The binder covers a largely hydrophobic surface on a universal stress protein from Pseudomonadota, formed by the end of a strand, the loops around it and adjoining helices.

Target sequence: MFKNVLLAVDLNHDASWKKALPVAIANCKSTGARLHVVMVMPDFGMTIVATQFPKDFAKKLRDETERHLKEFVDKHVTPAIDAKYAVLAGGTVYELILRYAEQHSIDLIIMAAYRPDFKTFLLGPNAERVARHAKASVLVVRE

Starting binder, a 65-residue minibinder: MRLVYRVDKNGNPRLISMSMEEIEELLREAKPEDIHIHTNEDGSIVIVVRDARDPDIRYVIMLAD

Predicted complex (target, then binder):
């Protein structure tokens, strides 16, 4: 029985969560598990930022991402579930997920297998590395 | 993973939904000097592009997977 469930989401692409979120919710409701909804921000190249945007832009991106994620959780996760949300940044995608999972005693990681723009059944590099290295169980949701 | 931020003339980003087809069209219409690309070691990509139709607007596009 799982106690801490992590769901990784990409809010610009509904397929990353439309099937996975109901699975995570049903699991947490049936077991009383805590749900952690996380988004990962890839590193975005400080040179690009310095030449294109004001000096506080990185914070504005983080704040907007957190605002959007909070709205998502408030809208889609029943208050009956003990839900947390987090925007992860400052590293590679798979390492951030693995680090968070260790820090929060995650015992189930749920994530999408494929980008929607690739019609293959191959596991993406980040999902593959998470599944290979996680101590938690990993559920890969296919479309 | 696909994150797209529309950045207004005051530098304020908003997270928006944009398909890969829409991203490709945005990049096709933009001038080369208005497109900036960074590829991270994990293969993720960050693109900054100025909207060809409204020069006050830029997009920050983050692609991973």
């Amino acid at each position: 029985m799982f106690k801490n469930v992590l769901l990784a989401v990409d809010l610009n692409h509904d397929a990353s969560w439309k099937k996975a979120l109901p699975v995570a919710i049903a699991n947490c409701k049936s077991t009383g598990a805590r749900l952690h909804v996380v988004m990962v921000m890839p590193d975005f190249g400080m040179t690009i930022v310095a030449t294109q945007f004001p000096k506080d832009f990185a914070k504005k991106l983080r704040d907007e991402t957190e605002r959007h994620l909070k709205e998502f959780v408030d809208k889609h996760v029943t208050p009956a579930i003990d839900a947390k949300y987090a925007v992860l940044a400052g590293g590679t995608v798979y390492e951030l997920i693995l680090r968070y999972a260790e820090q929060h005693s995650i015992d189930l990681i749920i994530m999408a297998a494929y980008r929607p723009d690739f019609k293959t059944f191959l596991l993406g590099p980040n999902a593959e590395r998470v599944a290979r290295h996680a101590k938690a169980s990993v559920l890969v949701v296919r479309e | 993973m696909r994150l797209v931020y529309r950045v207004d003339k005051n530098g304020n980003p908003r997270l928006i939904s944009m398909s890969m087809e829409e991203i490709e069209e945005l990049l096709r219409e933009a001038k080369p000097e208005d497109i900036h690309i960074h590829t991270n070691e994990d293969g993720s990509i960050v693109i900054v592009v100025r909207d060809a139709r409204d020069p006050d607007i830029r997009y920050v596009i983050m692609l991973a997977d």

The binder's strands lie across the target's P42, F44, F53, F57 and L61, with polar contacts around the rim. All structures and outcomes here are computed, and none has been measured. Each round makes one or more swaps in the incumbent, the best design so far.

## Round 1: A64F

A64F gives a predicted gain and enters the incumbent. The alanine, on the binder's last strand, only grazes the target's P42, V93 and R115. Phenylalanine rests firmly against P42 and V93, probably filling nonpolar space that a methyl group leaves open.

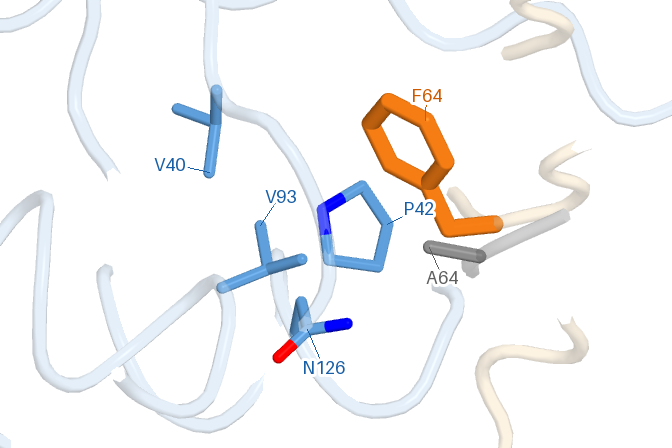
Binder swap A64F beside target V40, P42, V93 and N126, with the old side chain in gray, the new one in orange and target residues in blue. Only one of the repeated predictions is pictured each time, with dashes for its possible hydrogen bonds; a bond that most other predictions lack is treated as absent in the text.

## Round 2: H36Y

H36Y leaves the prediction essentially unchanged and is set aside. On the third strand, histidine brushes the target's Q52 in this model, while tyrosine lies more fully against it. Closer contact with this polar side chain brings no evident benefit.

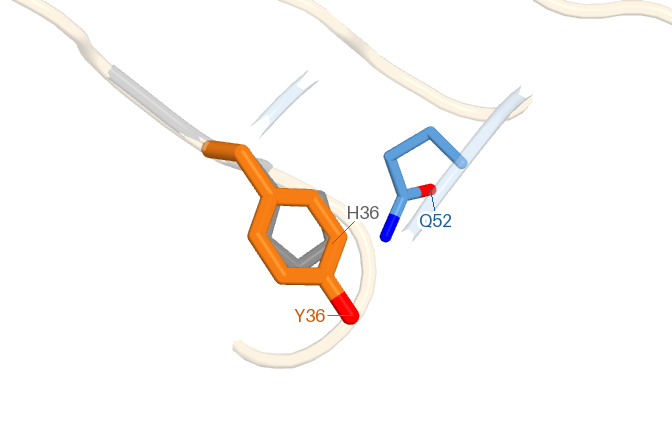
Binder swap H36Y beside target Q52.

## Round 3: R14P/M62I

Together, R14P/M62I produce a predicted loss, so the incumbent stands. Position 14, on the second strand, skims the target's E64 with either residue, and isoleucine at 62 keeps methionine's contacts with target P42 and F44. Proline removes a backbone NH and may distort the strand, while branched isoleucine may fit less easily than methionine. Neither swap can be blamed individually.

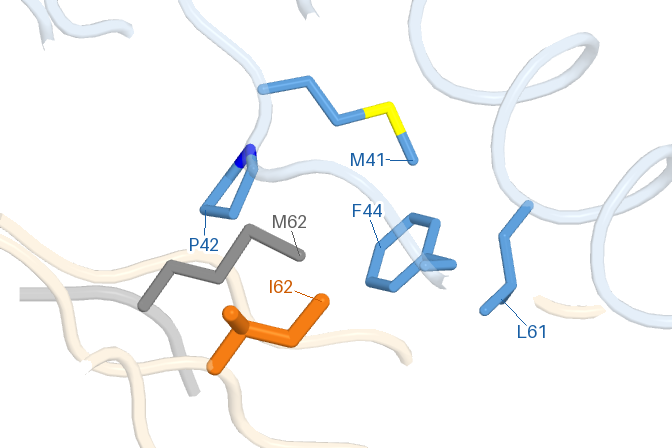
Binder swap M62I among target M41, P42, F44 and L61.

## Round 4: Y5F

Y5F makes no clear predicted difference and is not kept. The first-strand tyrosine leans on the target's L61 and hydrogen-bonds to T65. Phenylalanine loses that bond but contacts both L61 and E64, suggesting that the hydroxyl is dispensable.

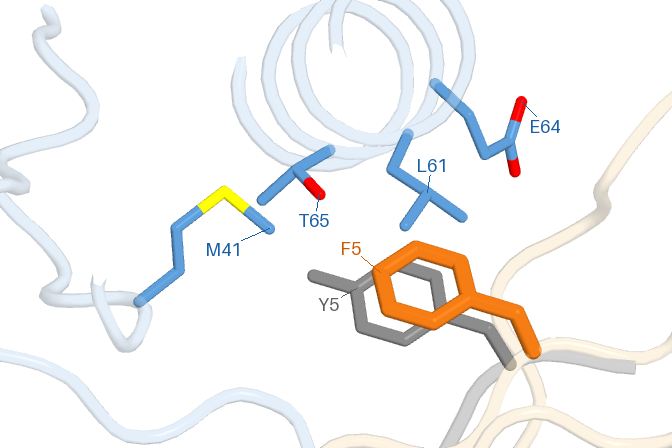
Binder swap Y5F near target M41, L61, E64 and T65.

## Round 5: D65N

The prediction holds level with D65N, and the incumbent stays. The binder's terminal aspartate touches the target's R115, G124 and N126 and hydrogen-bonds to N126 and A127. Asparagine retains only a backbone hydrogen bond with N126, so this polar network seems to contribute little.

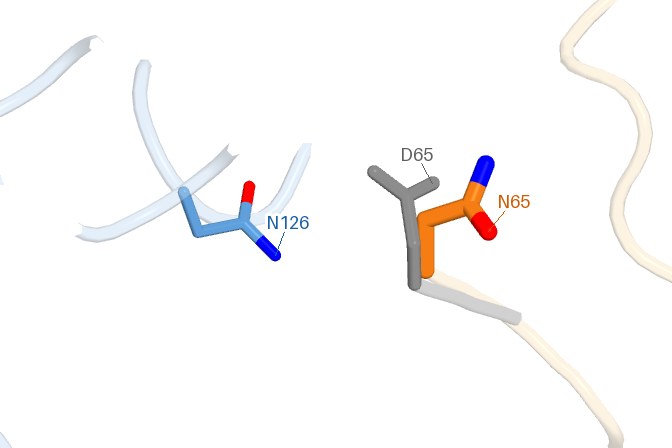
Binder swap D65N beside target N126, with the old binder laid onto the new pose.

## Round 6: E41A

E41A is predicted to be neutral and is dropped. The loop glutamate touches the target's T92, hydrogen-bonds to Y94 and forms a salt bridge with R129, but also sits near negatively charged E95. Alanine makes no lasting contact. Repulsion and the cost of shedding water may offset the glutamate's favorable interactions.

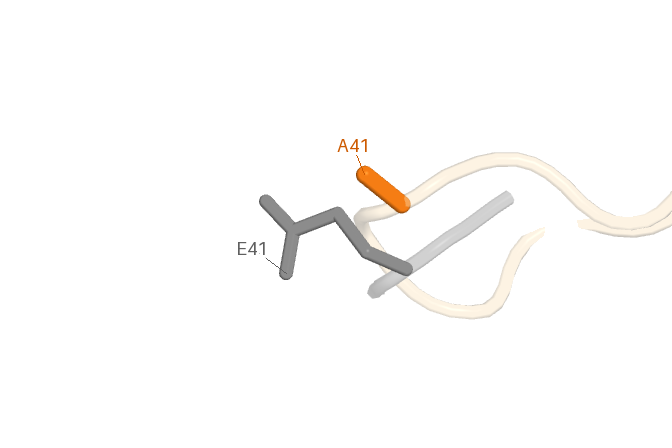
Binder swap E41A, with the old binder laid onto the new pose and no target residue close enough to draw.

## Round 7: P13V

A predicted loss follows P13V, and proline stays. In the second strand, its ring nestles against the target's F57, K60 and L61. Valine keeps F57 and L61 but trades K60 for E64, and the neighboring binder N12 loses its hydrogen bond to K60. Proline may hold this stretch in a shape that suits the target helix.

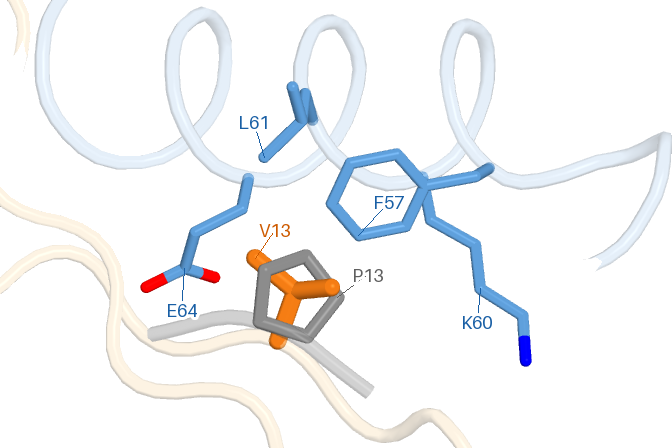
Binder swap P13V against target F57, K60, L61 and E64.

## Round 8: G11Y

G11Y yields a predicted gain and joins A64F in the incumbent. Glycine, on the second strand, makes only glancing contact with the target's F57 and K60. Tyrosine lies against F53, P54 and F57, and its backbone hydrogen-bonds to K60. The ring probably helps by covering an aromatic and proline patch that glycine cannot reach.

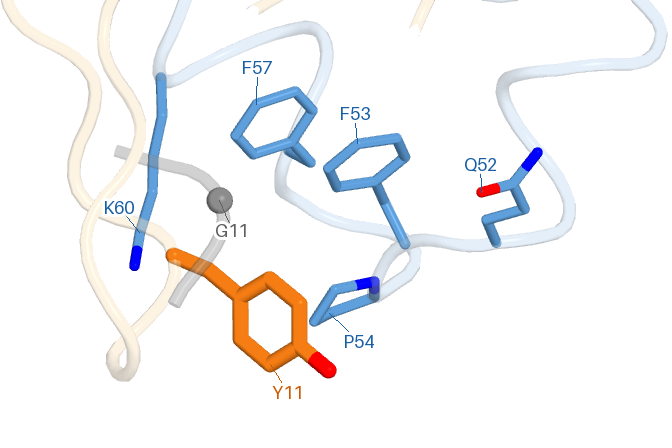
Binder swap G11Y with target Q52, F53, P54, F57 and K60.

## Round 9: H36Y

On the new incumbent, H36Y again leaves the prediction flat and is not adopted. Both rings rest against the target's Q52, and the larger one finds no additional partner.

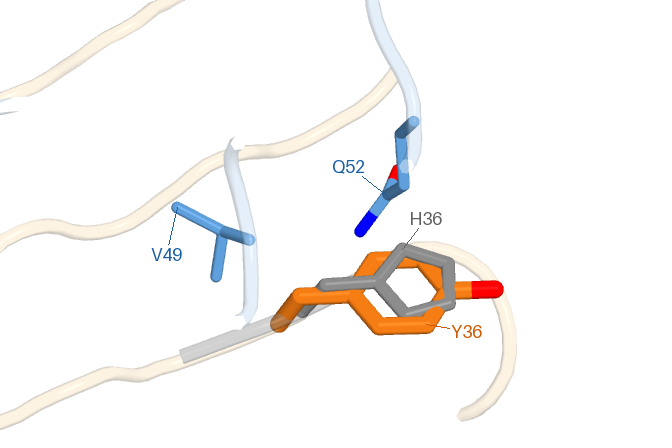
Binder swap H36Y near target V49 and Q52.

## Round 10: Y5F

Repeating Y5F brings neither predicted gain nor loss, so tyrosine remains. Both rings contact the target's L61 and E64, and losing the hydrogen bond to T65 again has no apparent cost.

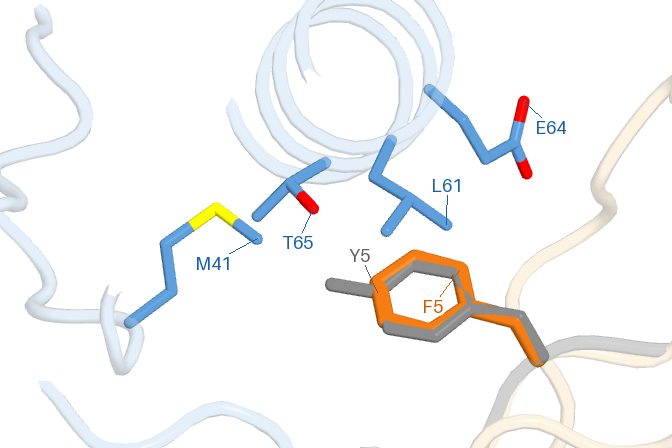
Binder swap Y5F beside target M41, L61, E64 and T65.

## Round 11: R2Q

With R2Q the prediction is about the same, and the incumbent is retained. Arginine and glutamine at the start of the first strand both just brush the target's N12 and H13. The positive charge appears unnecessary here.

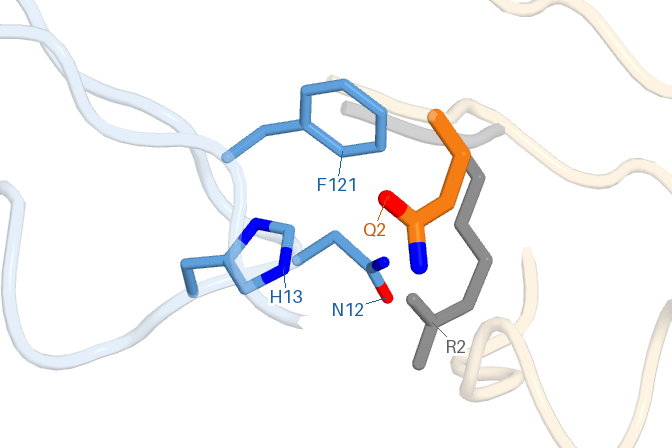
Binder swap R2Q near target N12, H13 and F121.

## Round 12: R14K/H36Y

R14K/H36Y results in a predicted loss and is discarded. Arginine at 14 sits near the target's like-charged R67, whereas lysine lightly touches E64. Tyrosine at 36 adds target I48 to its Q52 contact, while binder H38 loses I48 and binder V60 loses target F44. Since H36Y alone is neutral on this incumbent, lysine or the combination is implicated, though the contacts offer no clear mechanism.

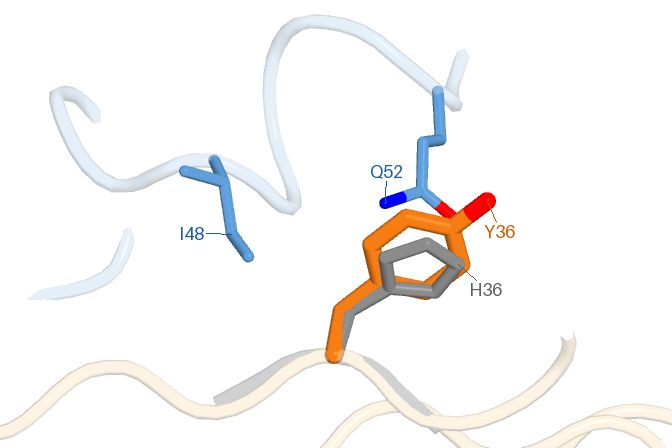
Binder swap H36Y beside target I48 and Q52, with the old binder laid onto the new pose.

## Round 13: M1E

M1E has no appreciable predicted effect and is not carried forward. Methionine contacts the target's D10 and V93. Glutamate gives up V93 and places a negative charge beside D10, a normally unfavorable pairing that a mobile chain end may accommodate.

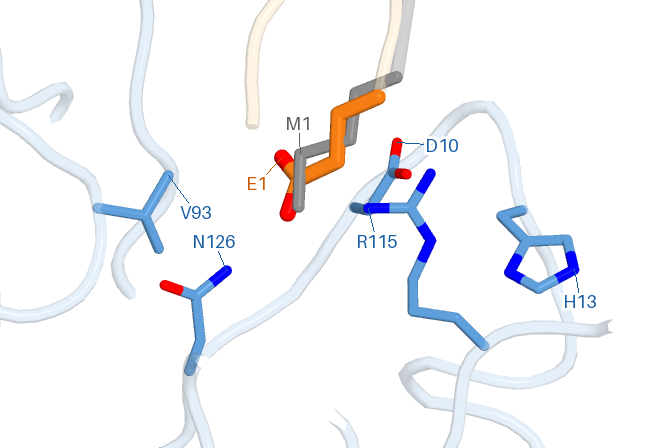
Binder swap M1E among target D10, H13, V93, R115 and N126.

## Round 14: R58I

The outcome for R58I is a predicted tie, leaving arginine in place. Its long side chain, on the last strand, lies against the target's F53, which isoleucine scarcely reaches. That contact may matter little with binder Y11 and V48 also near F53.

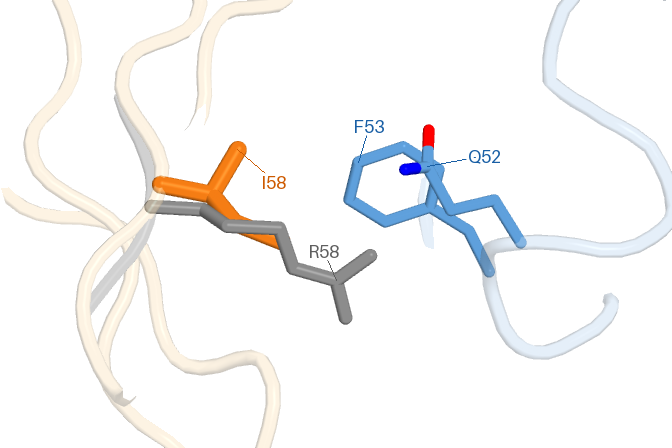
Binder swap R58I beside target Q52 and F53.

## Round 15: Y5F/D65N

Combining Y5F/D65N leaves the prediction steady, and neither is kept from this round. Phenylalanine preserves the contacts with target L61 and E64 without the bond to T65. Either residue at 65 now only skims target V93 and N126. The result agrees with the separate swaps.

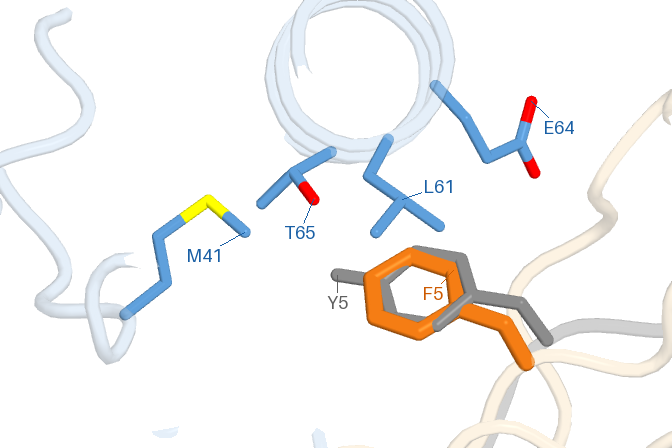
Binder swap Y5F with target M41, L61, E64 and T65.

## Round 16: V46I/D65N

V46I/D65N brings a predicted gain, and both swaps enter the incumbent. On the fourth strand, valine contacts the target's F44, T47 and V49, while isoleucine contacts P42, F44 and V49. Position 65 stays in faint contact with target V93 and N126. Elsewhere, binder L3 picks up target M39 and binder H38 picks up V49. A snugger hydrophobic fit at 46 is plausible, given the earlier neutrality of D65N, but V46I is never tested alone, so the gain belongs to the pair.

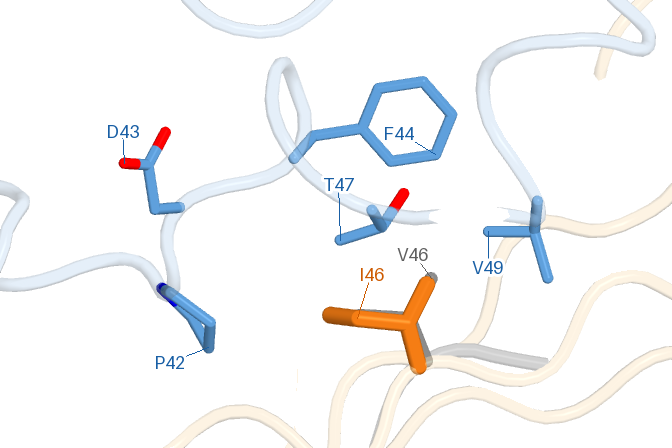
Binder swap V46I among target P42, D43, F44, T47 and V49.

## Round 17: R2E/L15A

No predicted change emerges from R2E/L15A, and the incumbent holds. Arginine at 2 makes a backbone hydrogen bond with the target's N12, while glutamate hydrogen-bonds to N12 and H13 and rests against H13. Alanine at 15 keeps leucine's backbone bond to target E64 and its contacts with E64 and H68. Both positions may be tolerant, or their effects may cancel.

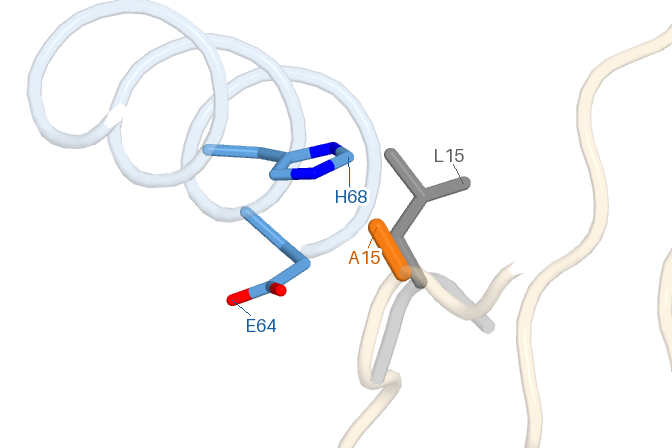
Binder swap L15A beside target E64 and H68.

## What the target wants

The best design overall carries G11Y/V46I/A64F/D65N. It shows a large predicted gain over the start, and its interface is modelled with confidence.

Final binder: MRLVYRVDKNYNPRLISMSMEEIEELLREAKPEDIHIHTNEDGSIIIVVRDARDPDIRYVIMLFN

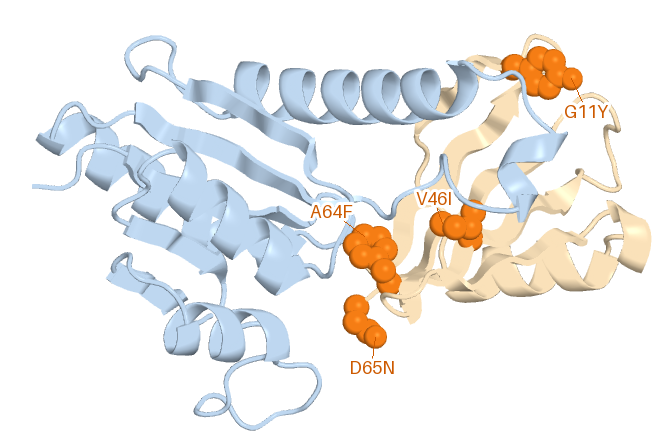
The final complex, with the target in pale blue, the binder in pale orange and side chains that differ from the start as orange spheres.

The predictions favor fuller coverage of the target's nonpolar patches. The clearest cases are aromatic rings at binder position 64, against target V40, P42 and V93, and at position 11, against F53, P54 and F57. Between them, hydrophobic binder residues I46, V48, V60 and M62 cover target P42, F44, V49, F53 and F57, although isoleucine at 46 is supported only together with D65N. Along the target helix, the models favor proline at binder position 13 and accept either tyrosine or phenylalanine at 5, beside target L61.

The swaps tried at binder positions 1, 2, 36, 41, 58 and 65 change little on their own, so hydrogen bonds and charges at the rim appear less rewarding. The predictions argue against P13V, which loosens contact with target K60, and against R14P/M62I and R14K/H36Y. Both pairs replace binder R14, which makes keeping it the cautious choice, though its own contribution is never isolated.